# An antibody Fv against a DUF1905 domain-containing protein

A tryptophan on a loop, touched by both antibody chains, is the landmark of this site on the target, a DUF1905 domain-containing protein from Actinomycetota. All structures and binding outcomes described here are computed, and none is measured.

Target sequence: MWPLRARTGEGSTAVDVTGEIVHWRGPSPFHFVRLPDELAAEVAEVSRDVTYGWGMVPVDAALGATRWTTSLFPKNGGYLLPVKDVVRRTEGVDVGDVVTVSMEIRVRR

Starting design: VH: QVQLQESGPGLVKPSQTLSLTCSFSGFSLDDDGQIVGWIRQPSGKGLEWLAHIFDYGMALYNPSLKSRLTISKDTSKNQVSLKITSVTAADTAVYFCAHFNLKDPELTYWGQGTLVTVSS VL: DIQMTQSTSSLSASVGDRVTITCRASQSIYKELNWYQQKPGKAVKLLIYYASNLKSGVPSRFSGSGSGTDYTLTISSLQQEDFATYFCQQIHSKTGTFGQGTKLEIK

Predicted starting complex, target first:
Amino acid sequence: MWPLRARTGEGSTAVDVTGEIVHWRGPSPFHFVRLPDELAAEVAEVSRDVTYGWGMVPVDAALGATRWTTSLFPKNGGYLLPVKDVVRRTEGVDVGDVVTVSMEIRVRR
Amino acid sequence: QVQLQESGPGLVKPSQTLSLTCSFSGFSLDDDGQIVGWIRQPSGKGLEWLAHIFDYGMALYNPSLKSRLTISKDTSKNQVSLKITSVTAADTAVYFCAHFNLKDPELTYWGQGTLVTVSS
Amino acid sequence: DIQMTQSTSSLSASVGDRVTITCRASQSIYKELNWYQQKPGKAVKLLIYYASNLKSGVPSRFSGSGSGTDYTLTISSLQQEDFATYFCQQIHSKTGTFGQGTKLEIK
């Protein structure tokens, strides 16, 4: 089953998030990939054990050769994974591209 | 060491837009897990959360004020700004900015606050 | 959203007393709660995070406890410098609502 299930706060295994890069055009615009529903449900199951508050779930992410850290943002019963501008530019991806991001939930320190 | 300082107009007339700036040091909104928020305290009242902005750009607003609030950041200047439109006397308060760190919740720091009075 | 209630708005005590300040959430918040100290003319100061963790540099006479909806801040032996207003804040939801505060007055 899902290897991210909390075991006394130990981190575990990176998992792949495949999805389309989407642009949010709010007052503070950003780009993201939405987690597939099944993965989002698994994150929700463990979120209380791994969140550092505000409903956010801390992750280490990688796309191609580029790594970054961010937080999964809860939205409409799922989660959004932010993709920073520098990541998009470095990896040459943009809105509409389907990408695979490796993510690993960070345990609380 | 993290430090934050609020600046604002002191006095604003009703119906105008209140603009506030939080200048900070000791962290960068280029770093992951950084939140800057605005909180206010009307005289003799409690603390009311207004807005947060995250390093990656997402903004969250207090729903009771959402249509009147805009939070933005200027990472290169180490500044976060808040605008409140159509102010009334009810917006008279001390305004604070605060830094929250998602990676280490112990790292929470507030500015000393700036008084804004809405009066004719 | 989540309402935070501090039922006591003002509390008087003497130096050396044990003081308890309470905070109640309108729903379970799973210890996602901060305690703050506010003194006139000074920046607001974090005392306790995640209900029970003492921030570095805060005197050990301060402690926090609770679970579910009910949380407490305790000062085991009140000192003269502890005159202040104390606020709780829930960080369970995205809105981060505060209690209305408890002013601690030293006799």
């Amino acid at each position: 089953m899902w290897p991210l299930r909390a075991r006394t706060g130990e981190g575990s295994t990176a998992v792949d998030v495949t999805g389309e890069i989407v642009h949010w055009r709010g007052p503070s615009p950003f780009h993201f990939v939405r987690l597939p529903d099944e993965l989002a449900a698994e994150v929700a199951e463990v979120s209380r054990d791994v969140t550092y508050g505000w409903g956010m779930v801390p992750v280490d992410a990688a796309l191609g050769a580029t790594r970054w850290t961010t937080s999964l943002f809860p939205k409409n019963g799922g989660y959004l994974l932010p993709v920073k501008d520098v990541v998009r530019r470095t990896e040459g991806v943009d809105v509409g591209d389907v990408v695979t991001v490796s993510m690993e939930i960070r345990v609380r320190r | 060491q993290v430090q934050l300082q609020e600046s604002g107009p002191g006095l604003v007339k009703p119906s105008q837009t209140l603009s506030l700036t939080c200048s900070f040091s000791g962290f960068s909104l280029d770093d992951d897990g950084q939140i800057v928020g605005w909180i206010r305290q009307p005289s003799g009242k409690g603390l009311e959360w207004l807005a947060h902005i995250f390093d990656y750009g997402m903004a969250l607003y207090n729903p009771s004020l959402k249509s009147r609030l805009t939070i933005s950041k200027d990472t290169s200047k180490n500044q976060v700004s808040l605008k409140i439109t159509s102010v009334t006397a009810a917006d008279t308060a001390v305004y604070f900015c605060a830094h929250f760190n998602l990676k280490d919740p112990e790292l929470t720091y507030w500015g000393q606050g700036t008084l804004v009075t809405v009066s004719s | 959203d989540i309402q935070m209630t501090q039922s006591t708005s003002s509390l008087s005590a003497s130096v050396g007393d044990r003081v308890t300040i309470t905070c109640r959430a309108s729903q379970s918040i799973y210890k996602e709660l901060n305690w703050y100290q506010q003194k006139p003319g000074k920046a607001v100061k974090l005392l306790i995070y995640y209900a029970s963790n003492l921030k570095s540099g805060v005197p050990s006479r301060f402690s926090g406890s609770g679970s579910g909806t009910d949380y407490t801040l305790t000062i085991s032996s009140l000192q003269q410098e502890d005159f202040a207003t104390y606020f709780c804040q829930q960080i369970h939801s995205k809105t981060g609502t505060f209690g209305q505060g408890t002013k601690l007055e030293i006799k």

Residues are numbered sequentially along each chain, not by an antibody scheme, and the target's landmark tryptophan is Trp54. Each trial makes one change to the best design so far and is compared with that design.

## The light-chain loops and CDR-H2

Trial 1, light-chain Y50I in CDR-L2, is predicted to be neutral and is not kept. The tyrosine hydrogen-bonds to the backbone of target Tyr52 and rests against target Arg108, whereas isoleucine makes no lasting contact. Heavy-chain Leu102 also loses touch with target Tyr52. The contacts do not explain why these losses cost so little.

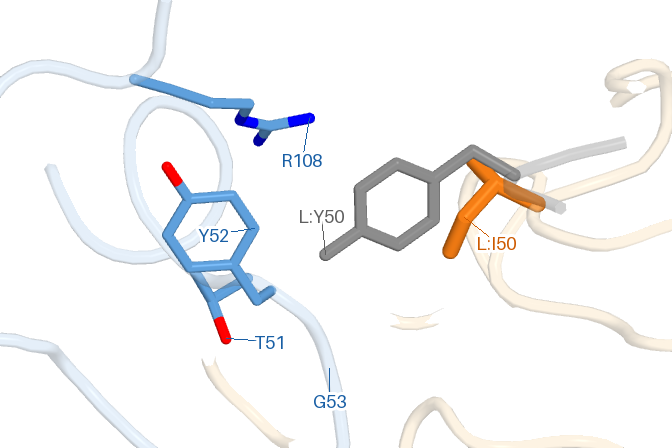
Light-chain Y50I beside target Thr51, Tyr52, Gly53 and Arg108, with the old side chain in gray, the new one in orange and the target's residues in blue. These views use one predicted model apiece and draw its polar contacts as dashes; a bond that most other predictions lack is treated as absent in the text.

With heavy-chain Y56F in trial 2, predicted binding is much stronger, and the change is carried forward. Tyrosine at this CDR-H2 position lies against target Pro82 alone, while phenylalanine also reaches target Phe30, Met56 and Phe73. Removing the hydroxyl probably lets the ring settle into this nonpolar patch without burying a polar group. Elsewhere, heavy-chain framework Lys73 gains packing and a backbone hydrogen bond with target Ser28, and light-chain Tyr50 leaves target Arg108.

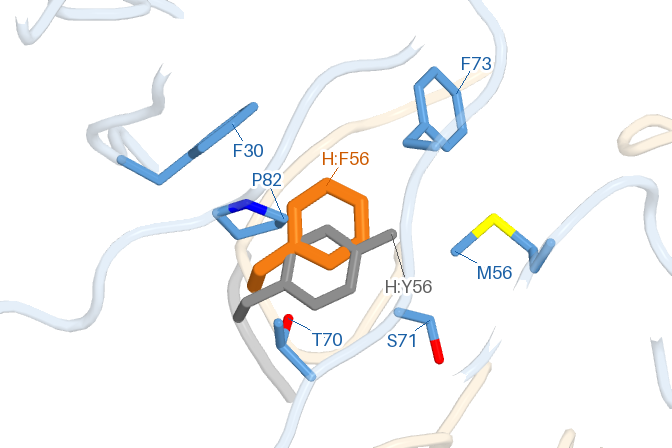
Heavy-chain Y56F among target Phe30, Met56, Phe73 and Pro82.

Light-chain T95N, in trial 3, leaves predicted binding about the same, so threonine stays. Either small polar side chain at this CDR-L3 position only grazes target Trp54, which suggests there is little to gain or lose in the exchange.

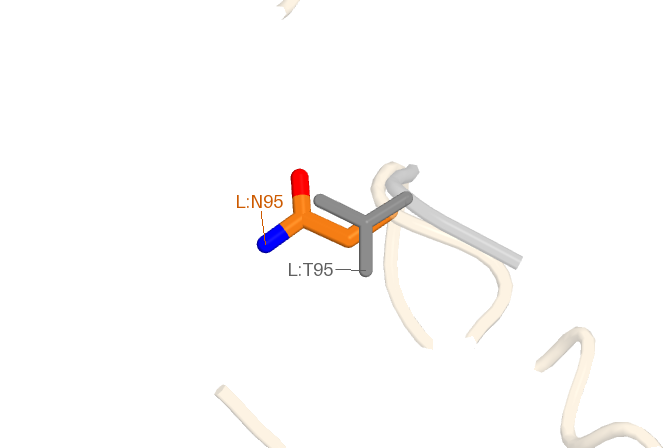
Light-chain T95N, with no target residue near enough to be drawn.

Trial 4 makes heavy-chain M58G, which is predicted to be deleterious and is dropped. This CDR-H2 methionine lies against the rings of target Trp24, Phe30 and Phe73, while glycine merely brushes target Ser28 and Phe30. Heavy-chain Lys73 also lets go of target Ser28. New polar contacts, including a salt bridge from heavy-chain Asp55 to target Lys84, apparently cannot replace a flexible nonpolar side chain fitted against aromatic rings.

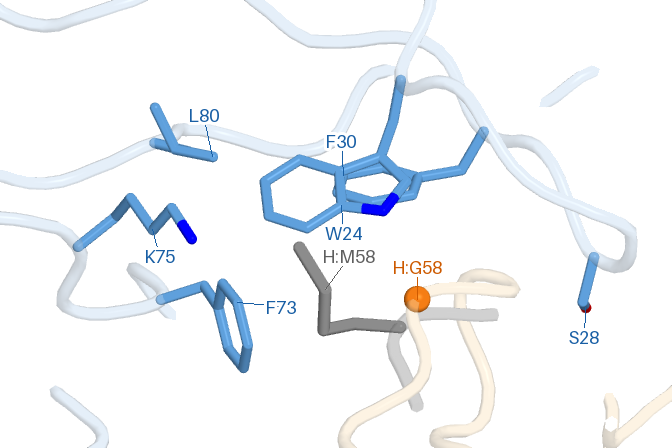
Heavy-chain M58G with target Trp24, Ser28, Phe30 and Phe73.

The light-chain E32I variant of trial 5 is expected to be a weaker binder, and glutamate is retained. From CDR-L1, the glutamate forms a salt bridge with Arg48 on a target helix. Isoleucine cannot pair with that charge and only skims target Thr51, Tyr52 and Gly53. The missing bridge is a likely cause, although other contacts go too, among them the backbone hydrogen bond between light-chain Lys94 and target Trp54.

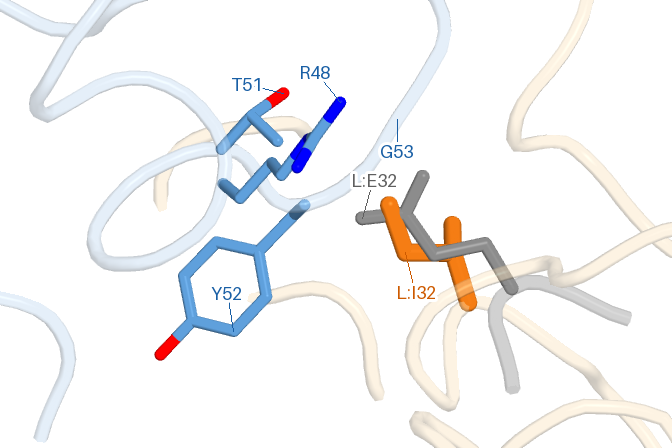
Light-chain E32I near target Arg48, Thr51, Tyr52 and Gly53.

## CDR-H3 and the tryptophan loop

In trial 6, heavy-chain K103D makes predicted binding much weaker and is set aside. The lysine leans on target Tyr52 with its positive charge close to target Arg106. Aspartate keeps the Tyr52 contact and removes the like-charge pairing, but forms no salt bridge. The contacts do not account for so large a loss.

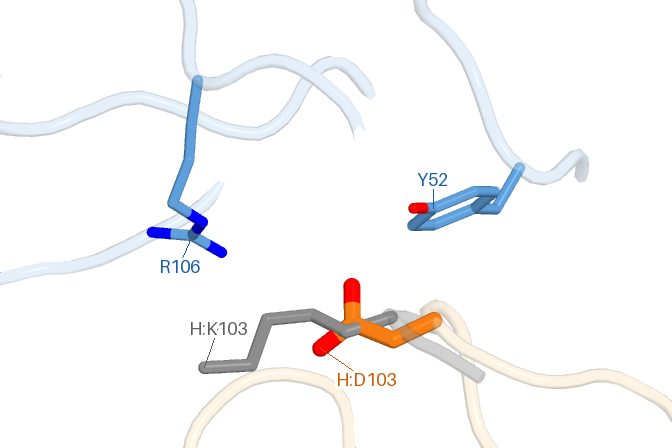
Heavy-chain K103D with target Tyr52 and Arg106.

Heavy-chain F100R, in trial 7, is far inferior by the score and is not adopted. Both side chains contact target Trp54, and arginine adds a hydrogen bond to the backbone of target Tyr52. Elsewhere, heavy-chain Asp32 and Asp55 gain salt bridges to target Lys84, while packing against target Trp24, Ser28 and Thr70 is lost. A plausible reading is that placing a charge against the tryptophan, with the accompanying rearrangement, costs more than the new polar contacts return.

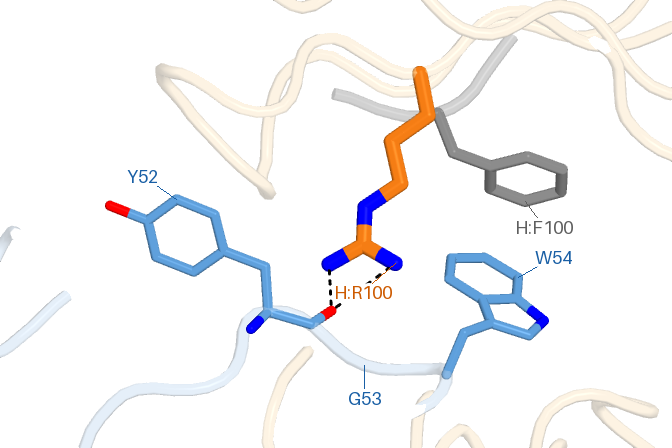
Heavy-chain F100R beside target Tyr52, Gly53 and Trp54, with the old binder laid onto the new pose.

Trial 8, heavy-chain K103Y, is predicted to be beneficial and joins Y56F in the best design so far. Tyrosine keeps the contact with target Tyr52, extends to target Pro58, and hydrogen-bonds to target Ser71 and Arg106. It seems to suit this mixed surface because its ring covers nonpolar atoms while its hydroxyl offers a polar partner where lysine brings a like charge. Heavy-chain Asp32 also gains a hydrogen bond to target Thr69, and heavy-chain Ser72 meets target Pro27.

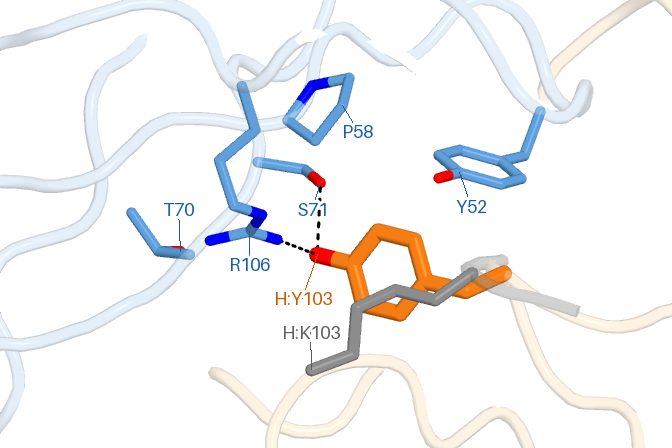
Heavy-chain K103Y among target Tyr52, Pro58, Ser71 and Arg106.

## CDR-H2 and the target's strands

Predicted binding is weaker with heavy-chain F56L in trial 9, so phenylalanine stays. Leucine holds on to target Pro82 and touches target Lys84, but gives up target Phe30, Met56 and Phe73. Heavy-chain Phe54 gains a contact with target Trp54. Nonpolar character alone appears insufficient at heavy-chain position 56, where the broad, flat ring spans more of the patch.

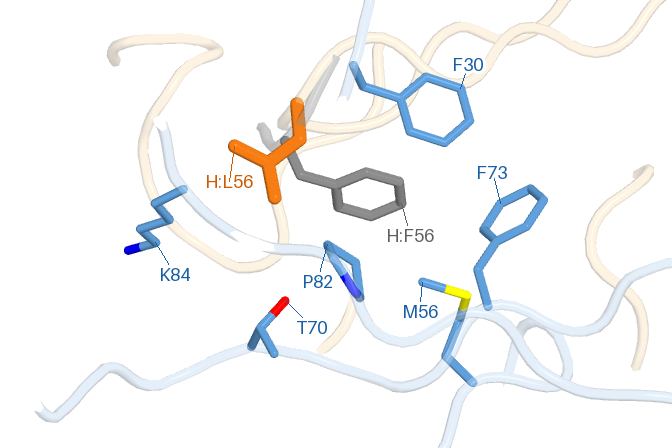
Heavy-chain F56L with target Phe30, Met56, Phe73, Pro82 and Lys84.

Trial 10, heavy-chain F56K, is predicted to be strongly deleterious and is discarded. Lysine contacts the same target residues as leucine, Pro82 and Lys84, but also brings a positive charge close to the latter. Repulsion probably compounds the loss of the ring. Other contacts disappear as well, including that of heavy-chain Leu60 with target Phe73.

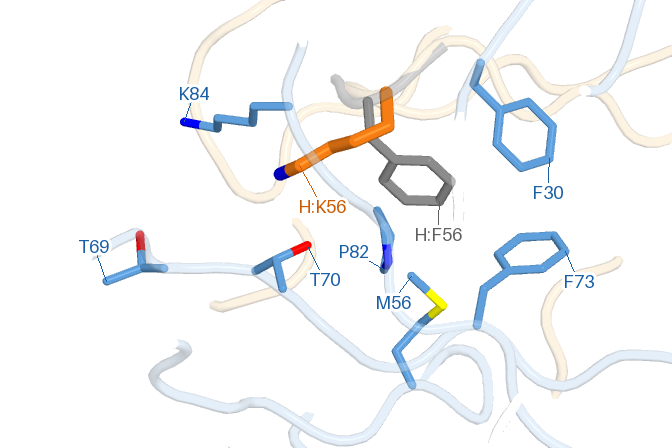
Heavy-chain F56K near target Phe30, Met56, Phe73, Pro82 and Lys84.

Heavy-chain D55W, in trial 11, is superior by the score and is carried forward. The aspartate has no stable target partner in the preceding design, whereas tryptophan lies across target Met56, Thr70 and Ser71. Heavy-chain Asp32 adds a hydrogen bond to the backbone of target Thr70. The large ring likely helps by covering surface that the short acid leaves unused.

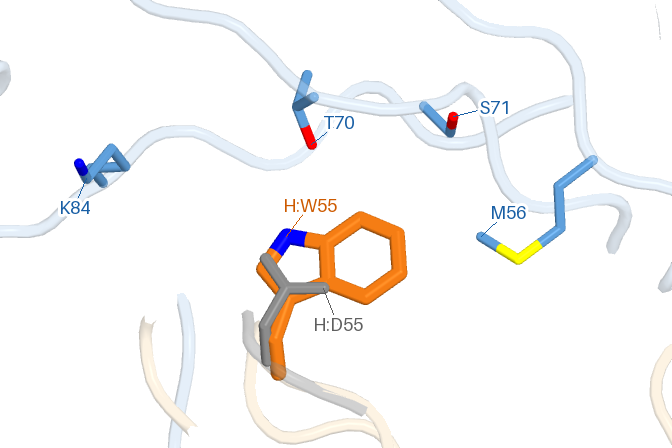
Heavy-chain D55W beside target Met56, Thr70, Ser71 and Lys84.

## Around target Arg48 and Trp54

For light-chain H92F in trial 12, predicted binding is essentially unchanged, and histidine remains. Either residue at this CDR-L3 position makes a backbone-to-backbone hydrogen bond with target Gly55. Phenylalanine adds a contact with target Arg48 to no evident benefit, so the position may contribute mainly through its backbone.

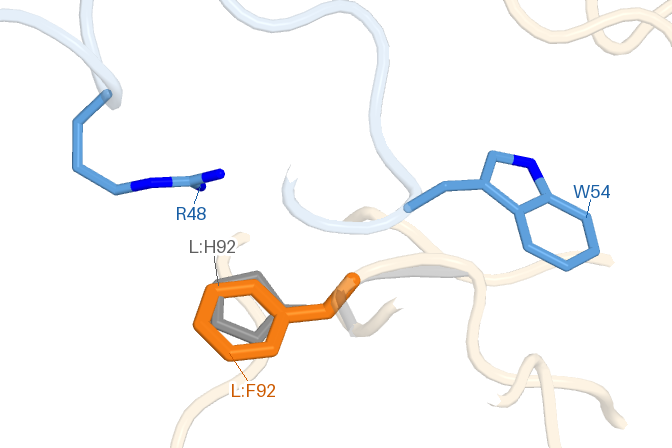
Light-chain H92F with target Arg48 and Trp54.

Trial 13 makes heavy-chain L102I in CDR-H3, which is about level by the score and is not kept. Both isomers sit against target Trp54 and Met56, and their similar size and chemistry presumably let them do the same job. Heavy-chain Phe56 loses its contact with target Met56 without a clear penalty.

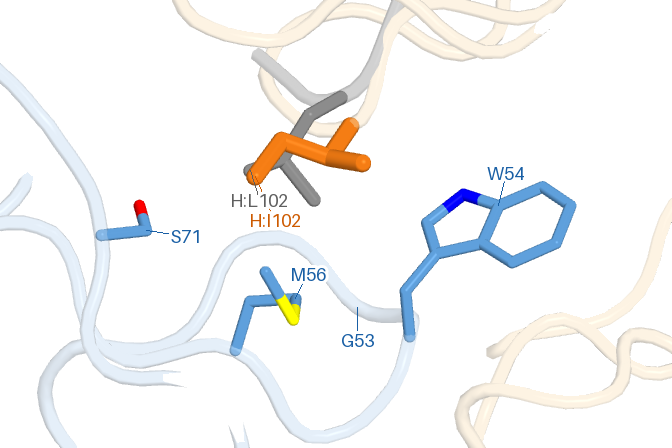
Heavy-chain L102I among target Gly53, Trp54, Met56 and Ser71.

Light-chain Y30E is predicted to be neutral in trial 14, leaving the best design so far as it is. The CDR-L1 tyrosine rests on target Arg48, while glutamate hardly reaches it and forms no salt bridge despite its opposite charge. The tyrosine's packing seems to matter little, or loose electrostatic attraction may offset its loss.

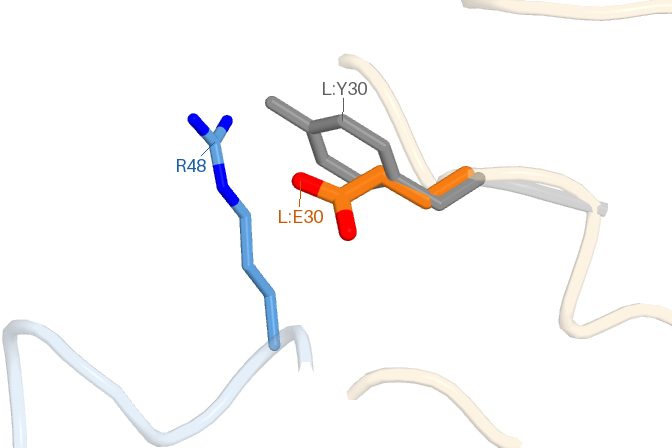
Light-chain Y30E next to target Arg48.

## Around target Pro82 and Arg106

The heavy-chain F56S variant in trial 15 is expected to be a weaker binder and is dropped. Serine touches only target Pro82, losing the ring's contacts with target Phe30, Met56 and Phe73. It is probably too small and polar for this patch. Next door, heavy-chain Trp55 trades its packing against target Thr70 for a hydrogen bond.

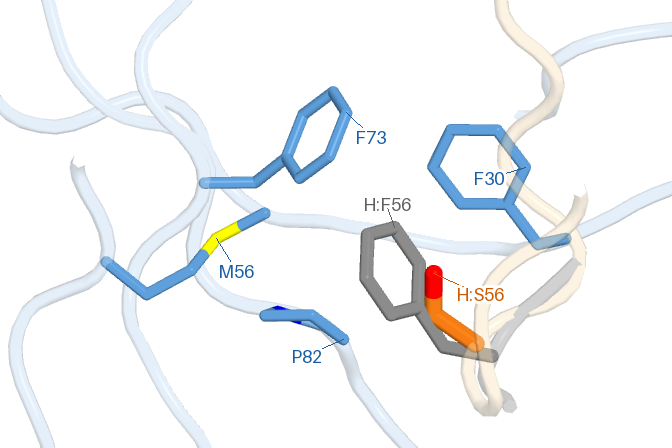
Heavy-chain F56S with target Phe30, Met56, Phe73 and Pro82.

In trial 16, heavy-chain Y103E is inferior by the score, so tyrosine is retained. Glutamate still touches target Tyr52 and forms a salt bridge with target Arg106, but the tyrosine's hydrogen bonds to target Ser71 and Arg106 are gone. Heavy-chain contacts with target Thr70 and Met56 also thin out. Taken with K103D, this suggests that the position rewards tyrosine's shape and hydrogen bonding more than a complementary charge.

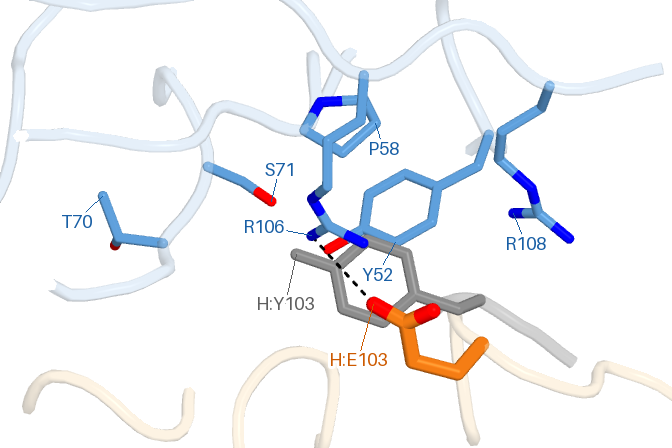
Heavy-chain Y103E near target Tyr52, Pro58, Ser71 and Arg106.

Heavy-chain F56D weakens predicted binding in trial 17 and is not adopted. Aspartate keeps contact with target Phe30 and Pro82 but loses target Met56 and Phe73, and heavy-chain Trp55 shifts its packing from target Met56 and Thr70 to Phe73. The likely problem is again incomplete coverage of the nonpolar patch, here by a charged group that favors water.

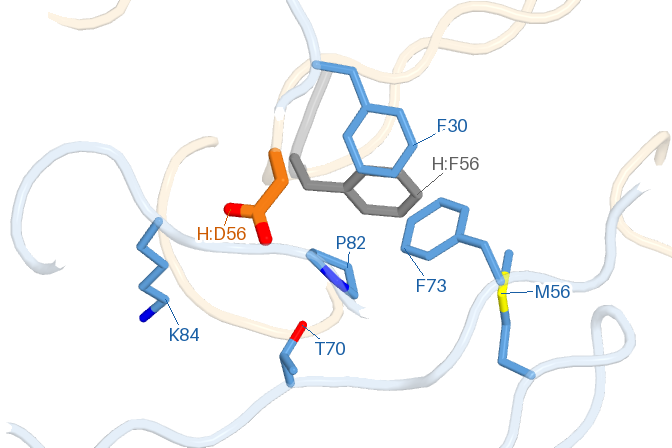
Heavy-chain F56D among target Phe30, Met56, Phe73, Pro82 and Lys84.

## The whole interface

The best design overall comes from trial 11 and carries heavy-chain D55W/Y56F/K103Y with an unchanged light chain. It is expected to be a much stronger binder than the starting design, and its interface is predicted with confidence.

Final design: VH: QVQLQESGPGLVKPSQTLSLTCSFSGFSLDDDGQIVGWIRQPSGKGLEWLAHIFWFGMALYNPSLKSRLTISKDTSKNQVSLKITSVTAADTAVYFCAHFNLYDPELTYWGQGTLVTVSS VL: DIQMTQSTSSLSASVGDRVTITCRASQSIYKELNWYQQKPGKAVKLLIYYASNLKSGVPSRFSGSGSGTDYTLTISSLQQEDFATYFCQQIHSKTGTFGQGTKLEIK

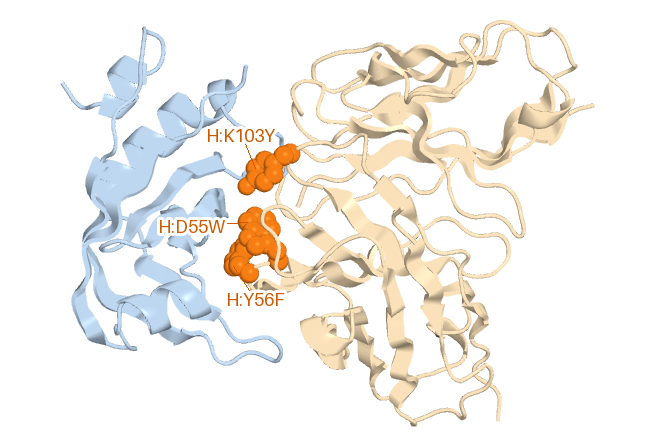
The final complex, with the target in pale blue, the binder in pale orange and the side chains that differ from the start as orange spheres.

The predictions favor aromatic and nonpolar coverage of the target's Phe30, Met56, Phe73 and Pro82 patch by CDR-H2. Phenylalanine at heavy-chain position 56 outranks every alternative tried, including tyrosine. It is supported by heavy-chain Met58 and by a large ring at heavy-chain position 55, which extends the interface over target Thr70 and Ser71.

Around target Trp54, the favored design has a largely nonpolar surround that includes heavy-chain Phe100 and either leucine or isoleucine at heavy-chain position 102, while the CDR-L3 backbone hydrogen-bonds to the target loop. Tyrosine is preferred at heavy-chain position 103, between target Tyr52, Ser71 and Arg106, and glutamate at light-chain position 32, opposite target Arg48. Light-chain positions 30, 50, 92 and 95 each tolerate the one change tried.

The predictions argue against removing the side chain of heavy-chain Met58, breaking the salt bridge of light-chain Glu32, or putting charged residues in place of the rings at heavy-chain positions 56, 100 and 103. At those ring positions, a new salt bridge or hydrogen bond is not predicted to make up for the loss of a well-fitted aromatic side chain.